# Mutating a minibinder against a Holophagaceae isomerase

The surface this binder covered, on 5-carboxymethyl-2-hydroxymuconate isomerase from Holophagaceae, was a pair of helices with a loop and a little strand beside them. The 67-residue minibinder laid its own two helices and an N-terminal loop across that face. Every effect on binding described here came from calculations on modelled structures, with no experiment behind it.

Target sequence: MPHTTLEYTPTIAEQPDFQAFWEQLHRFLSEDCPFHLKDIKSRAYRCDEFRMAGGARDLAFVHLTILVLEGRDEATLTKVGQGALDLLKAHFARSLETLQADLTVEVRGMRKDCYFKATSVKAP

Starting binder: QYAPYRARTYASLSPRQQRRYRRALRRQRAEARRRGGPYGRFVLEALRRQERQMRREQRQARRRHHH

In silico complex, binder last:
Amino acid sequence: MPHTTLEYTPTIAEQPDFQAFWEQLHRFLSEDCPFHLKDIKSRAYRCDEFRMAGGARDLAFVHLTILVLEGRDEATLTKVGQGALDLLKAHFARSLETLQADLTVEVRGMRKDCYFKATSVKAP
Amino acid sequence: QYAPYRARTYASLSPRQQRRYRRALRRQRAEARRRGGPYGRFVLEALRRQERQMRREQRQARRRHHH
Repeated sequence: MPHTTLEYTPTIAEQPDFQAFWEQLHRFLSEDCPFHLKDIKSRAYRCDEFRMAGGARDLAFVHLTILVLEGRDEATLTKVGQGALDLLKAHFARSLETLQADLTVEVRGMRKDCYFKATSVKAP
Repeated sequence: QYAPYRARTYASLSPRQQRRYRRALRRQRAEARRRGGPYGRFVLEALRRQERQMRREQRQARRRHHH
């Protein structure tokens, strides 16, 4: 853990380069934050069915959820959220400036007792 | 099958939108430099990618105007 989930509307102005975004996000989380690179997993979902406000045109959202184990201090969670948001702002700047777009990050903690993991052994 | 993604190339933006976009990239770059450190480095890297894409789109649009 962490697990990151990006949900976005098809109305964004960009053709997203998710591998470039995640390369930078994973390095930020492992070099500037206390997470281990090998544990970070990311995915994206396009929200083909969506509604914003009263349904006006040229609305978009990108919502990034970063799920981490509980026990991180407030300063760490704030750094994670702000850094991830600034990366989103860079990657989705065209949407921000040419549409009515919301970029959001939620950092969410989960109970340690509720997370279970198995990892394959290294092949010989 | 994934539906075709509708991109808004830099050349397709209005002059007002182009100015807003360029200004936004400059503001983000200045902020990233002010904050510094590894965080600043990753944001600057992301901004360079956006700037390269913008320049590519401008070159592509100009090449369509042959005499």

Each mutant was built on, and compared with, the best design so far, which I call the reference.

## The two helices and the N-terminal loop

Binding was examined for the A7N and F42L mutant, and the prediction was a gain over the starting design. In the binder's loop, Asn7 settled against target Gln15, which alanine had only grazed. On its second helix, Leu42 kept phenylalanine's packing on target Arg27 and Phe28 and added a backbone hydrogen bond to target Gln24, which binder Glu45 now also reached. These gains may have outweighed losses nearby, including binder Arg41's salt bridge. Both mutations entered the reference.

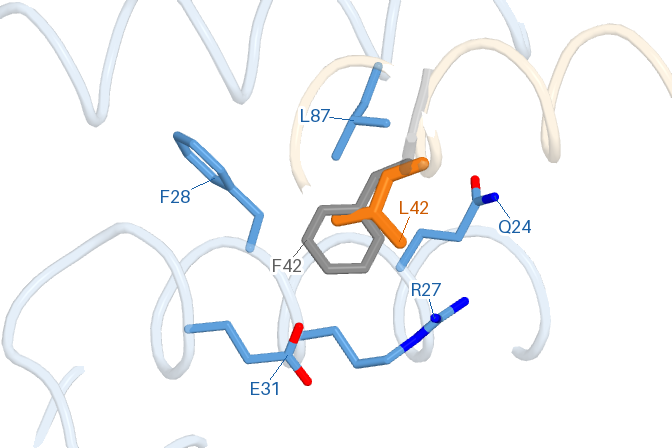
F42L beside target Gln24, Arg27 and Phe28, with the old side chain gray, the new one orange and target residues blue. These views use one predicted model apiece and draw its polar contacts as dashes; the text counts only contacts that most of the models share.

The way I saw it, Q17E, Y21A and V43F together were a large predicted loss. No reliable pose emerged, leaving no new contacts to interpret. In the reference, binder Gln17 rested on target Thr98, Tyr21 on target Ala93 and Arg94, and Val43 just reached target Asp86 and Leu87. Stripping away the tyrosine ring was one plausible cause.

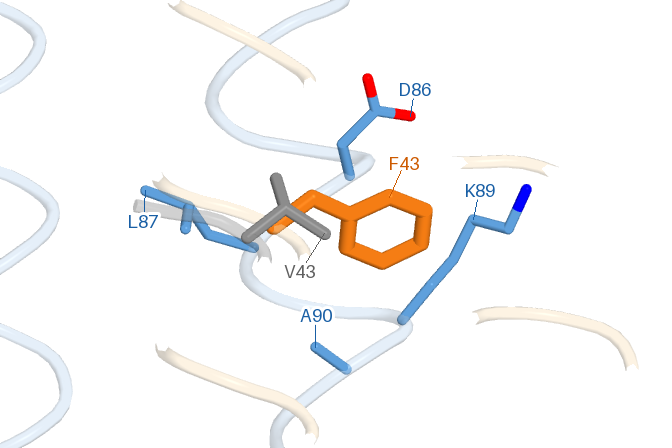
V43F with target Asp86, Leu87 and Ala90.

Next came N7G and R35W, and predicted binding deteriorated. Binder Gly7 gave up the packing on target Gln15, while Trp35, on the first helix, could not replace arginine's salt bridge to target Asp86 and hardly met that residue. Either loss could have been responsible.

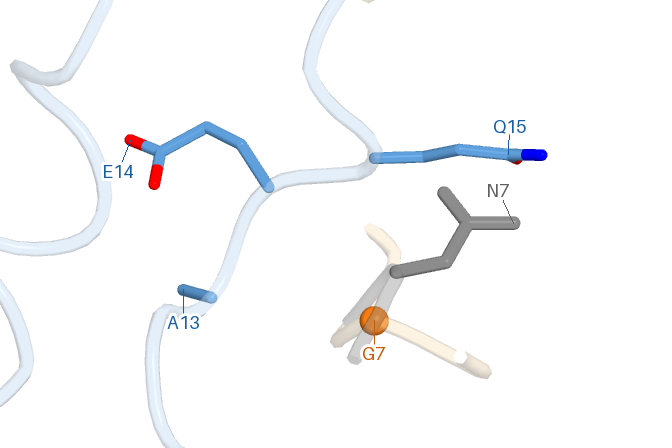
N7G with target Ala13, Glu14 and Gln15.

For the binder carrying Y10W and Q17N, the modelled association was strongly disfavored. Binder position 10 still only skimmed target Arg94, and Asn17 lay against target Thr98 as glutamine had. The contacts did not explain the drop.

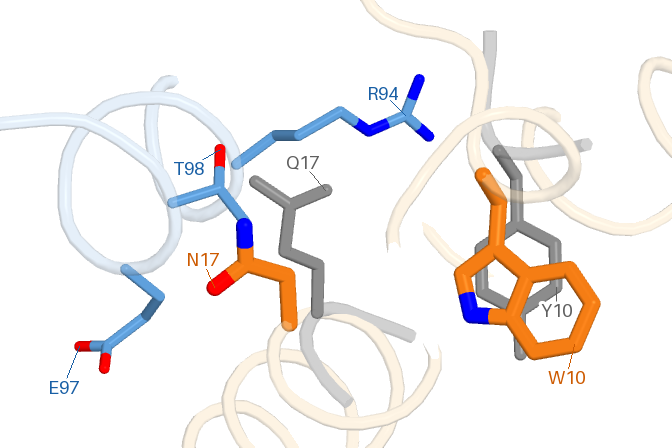
Q17N and Y10W with target Arg94, Glu97 and Thr98.

Swapping in R6F, Y21F and V43S left a much weaker predicted binder, without a dependable pose. Binder Arg6 had sat near the like charge of target Arg46, so removing it might have been expected to help. Phe21 kept the ring that had covered target Ala93 and Arg94 but lacked its hydroxyl, and Ser43 put a polar group near target Leu87. Their effects could not be separated.

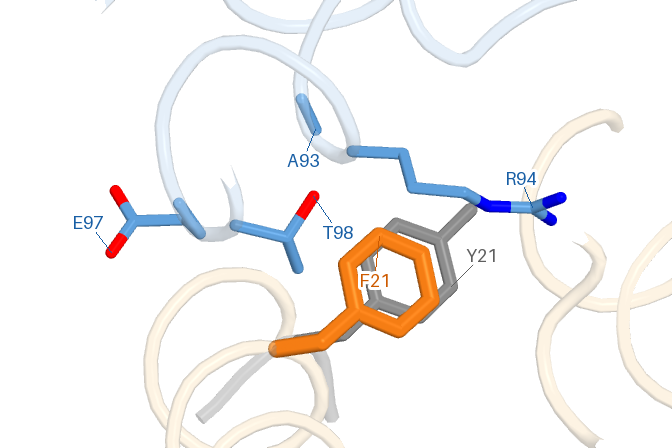
Y21F with target Ala93, Arg94 and Thr98.

In the model, Y5L and L25E appeared to leave the binder far worse at binding, and its placement became uncertain. Binder Tyr5 had only brushed target Pro10 and Ile12, and Leu25 target Ala93. Such light contacts explained little, though a charge replacing leucine might have disturbed the binder's own packing.

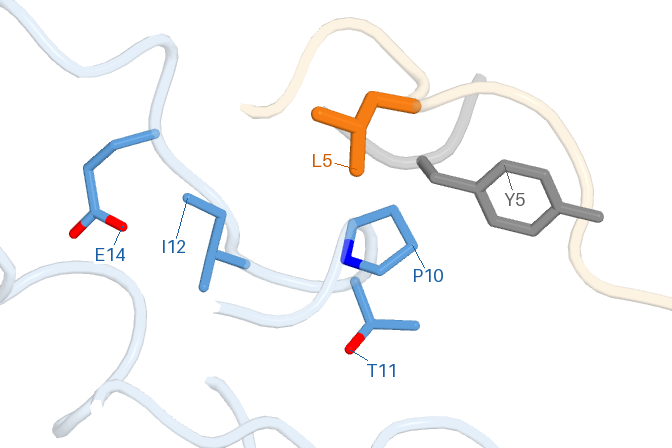
Y5L with target Pro10, Thr11 and Ile12.

## The helical face and its margins

The L13E, R27K and Y39D mutant came out as a predicted loss. Binder Glu13 traded leucine's packing on target Arg94 and Thr98 for a salt bridge to Arg94, while binder Glu57 lost its own bridge to that arginine. Lys27 dropped the bridge to target Glu97. Binder Tyr39 had covered target Phe28, Gly83 and Asp86 and hydrogen-bonded to Asp32 and Asp86; Asp39 kept only Phe28. A carboxylate probably suited this greasy, acid-rimmed spot poorly.

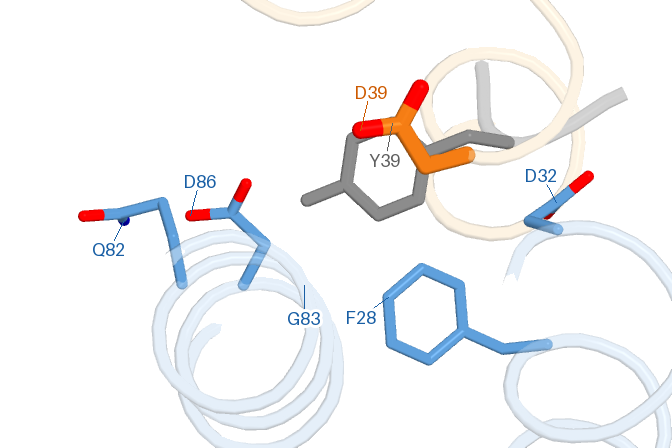
Y39D with target Phe28, Asp32, Gly83 and Asp86.

As I read it, A24G was a gain for predicted binding. Alanine on the binder's first helix had pressed against target Glu97, whereas glycine scarcely reached it, and binder Glu31 gained a salt bridge to target Lys89. Glycine usually costs helix stability, but losing the methyl may have let this helix seat better. A24G, tested alone, joined the reference.

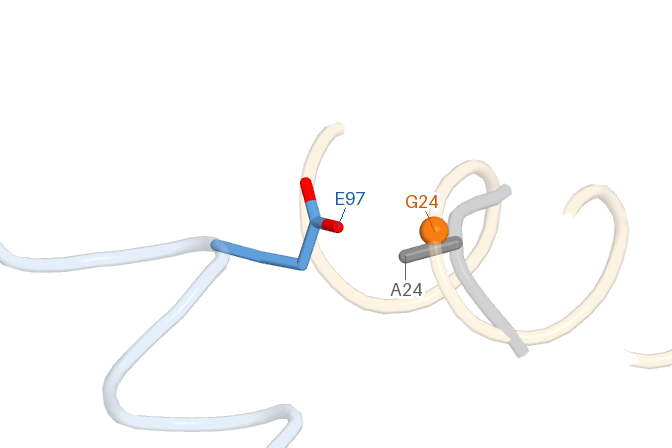
A24G with target Glu97.

With Q1D, Y5F and A46H, predicted binding declined. Binder position 1 made no lasting contact either way. Phe5 lay on target Arg46, where tyrosine had lain on Gln15 and Pro16. Binder His46 added target Ala90 to alanine's contact with His91, while binder Arg49 lost its bridge to target Asp17. The bulkier histidine may have crowded the helices, though it was not tested alone.

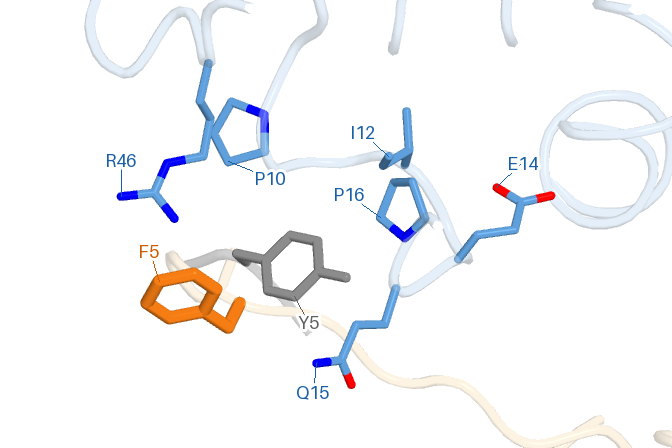
Y5F with target Gln15, Pro16 and Arg46.

For the mutant carrying R8I, P38L and Y39L, association was predicted to be favored over the reference. Binder Ile8 kept arginine's packing on target Ala13 and its backbone hydrogen bonds to Ala13 and Arg94. Leu38 spread over target Arg27, Glu31 and Asp32, where proline had barely reached Asp32. Leu39 gave up tyrosine's hold on target Asp86 but kept Phe28 and Gly83 and gained Leu87.

Binder Leu42 also packed on target Gln24, while binder Glu45 and Arg49 lost salt bridges. My inference was that better nonpolar coverage outweighed those exposed charge pairs. All three mutations were carried forward.

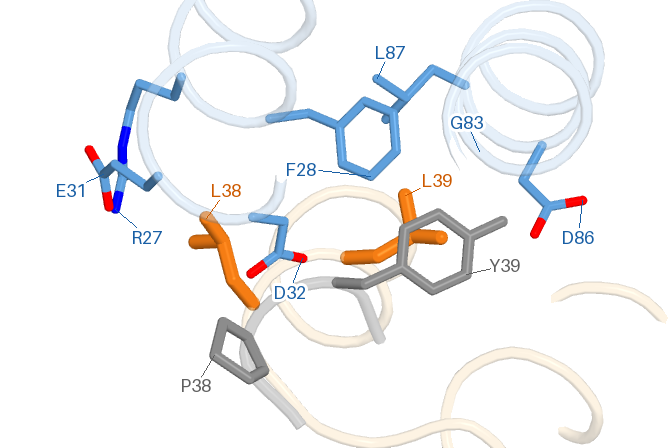
Y39L and P38L with target Arg27, Phe28, Glu31, Asp32, Gly83 and Leu87.

## The loop and the surroundings of target Asp86

Swapping in Q1S and V43I left an about equally good binder in the prediction. Binder Ser1 lost a faint contact with target Asp48. Ile43 exchanged valine's packing on target Asp86 for glancing contacts with Asp86, Leu87 and Ala90, so the extra carbon apparently found little to grip. The reference stayed as it was.

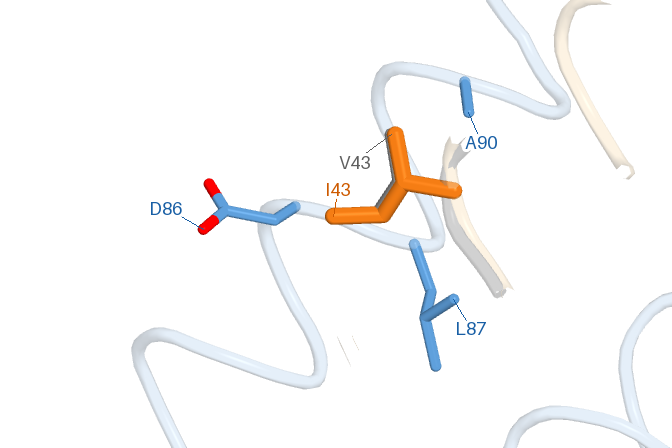
V43I with target Asp86, Leu87 and Ala90.

In the model, Y5F alone appeared to leave binding no better or worse. Binder Phe5 lost the hydrogen bond to target Tyr8 but still packed on Tyr8 and Pro16, and added Gln15. The hydroxyl seemed dispensable, which pointed toward Q1D or A46H in the earlier loss, although the reference had changed since. Tyrosine was retained.

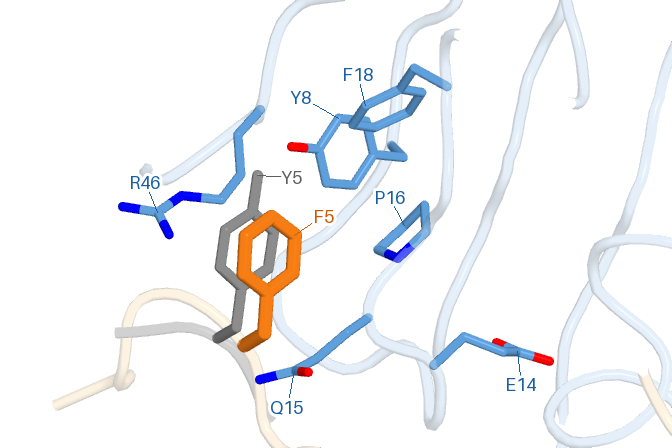
Y5F with target Tyr8, Gln15 and Pro16.

Examining I8R with V43P gave a predicted loss. Binder Arg8 kept the backbone bond to target Arg94 but let go of Ala13. Pro43 packed on target Leu87 instead of Asp86, and binder Leu39 lost its Leu87 contact. Since arginine had held Ala13 in earlier references, I suspected the proline, which lacks the backbone NH a helix needs.

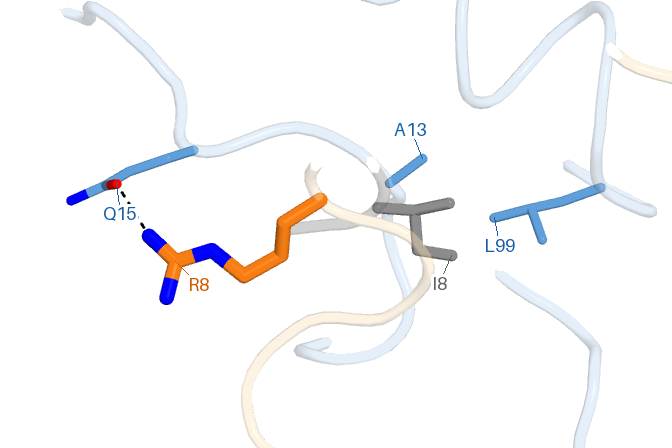
I8R with target Ala13 and Gln15.

To my eye, R6K with V43Y was a non-event for predicted binding, and neither was kept. Binder Lys6, like arginine, only skirted the target loop around Pro10 and Ile12. Tyr43 kept target Asp86 and added Ala90, so a ring could fit here. Binder Asn7 gained a backbone bond to target Ala13, perhaps offsetting the release of target Thr98 and Glu97 by binder Gln17 and Arg20.

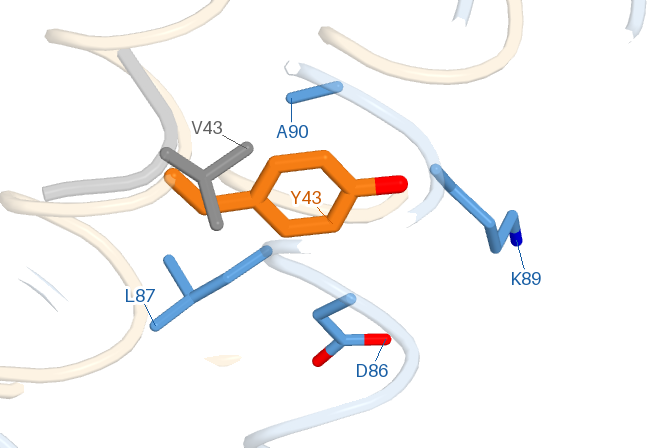
V43Y with target Asp86 and Ala90.

For E31K, predicted binding persisted essentially unchanged. Binder Glu31 had paired with target Lys89; lysine paired with target Asp86 instead, while sitting near Lys89's like charge. With opposite charges side by side on the target, either sign apparently found a partner. The reference kept glutamate.

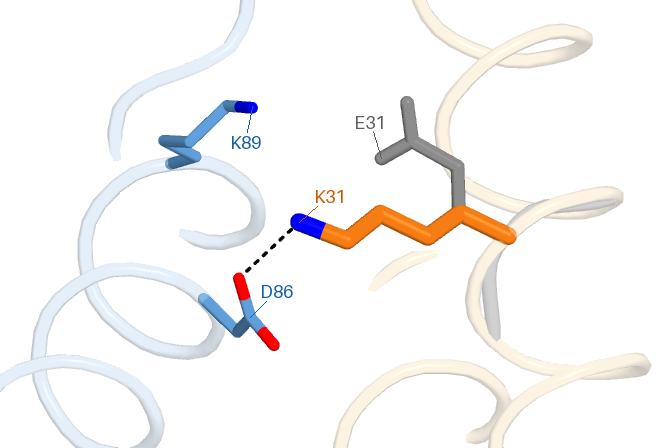
E31K with target Asp86 and Lys89.

For the binder carrying P4Q, Y5Q and I8E, modelled association was on par with the reference. Binder position 4 shifted its light touch from target Arg46 to Pro10. Gln5 abandoned target Tyr8 and Pro16, merely grazing Pro10 and Ile12. Glu8 lost the backbone bond to target Ala13 but kept the packing there and the bond to Arg94. These loop positions seemed forgiving, and none of the mutations was adopted.

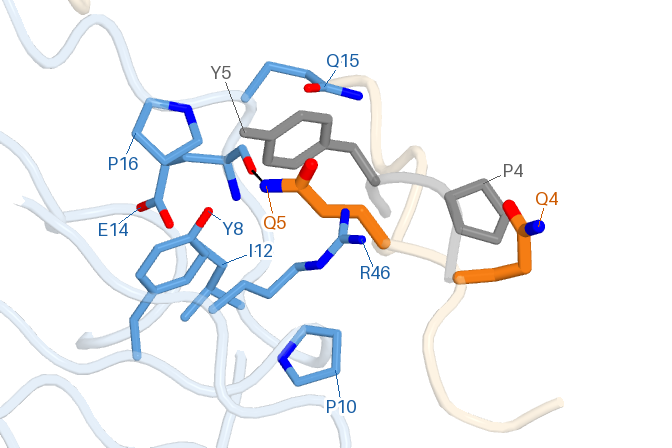
Y5Q and P4Q with target Tyr8, Pro10, Ile12, Pro16 and Arg46.

## The whole interface

The best design carried A7N, R8I, A24G, P38L, Y39L and F42L. It was predicted to bind far better than the start, with a confidently modelled interface.

Final binder: QYAPYRNITYASLSPRQQRRYRRGLRRQRAEARRRGGLLGRLVLEALRRQERQMRREQRQARRRHHH

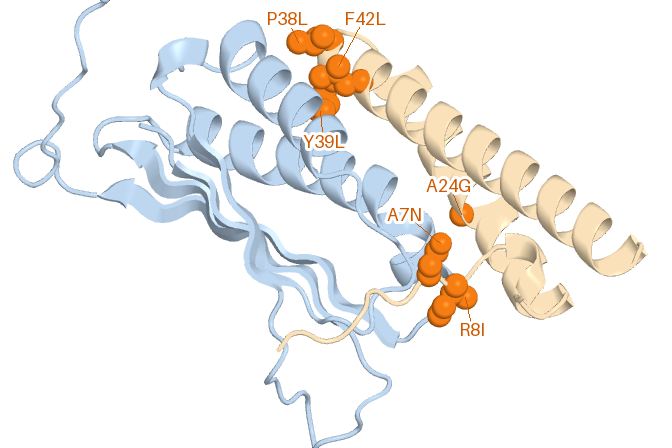
The whole final complex, with the target pale blue, the binder pale orange and side chains that differ from the start as orange spheres.

The predictions favored leucines at binder positions 38, 39 and 42, covering the patch around target Arg27, Phe28 and Leu87, though none was tested alone. They favored glycine over alanine at binder position 24, facing target Glu97. On the first helix, I would keep Gln17 by target Thr98, Tyr21 on target Ala93 and Arg94, and the arginines at 27 and 35 that paired with target Glu97 and Asp86, since every mutant changing them fared worse, always alongside other mutations.

In the binder's loop, the favored design had Asn7 and Ile8, the latter holding target Ala13 and Arg94 largely through its backbone. Position 5 tolerated phenylalanine or glutamine, position 31 either charge, and position 43 valine, isoleucine or tyrosine. With the same caution about combined mutations, the predictions argued against acids at binder positions 25 and 39, proline at 43 and histidine at 46.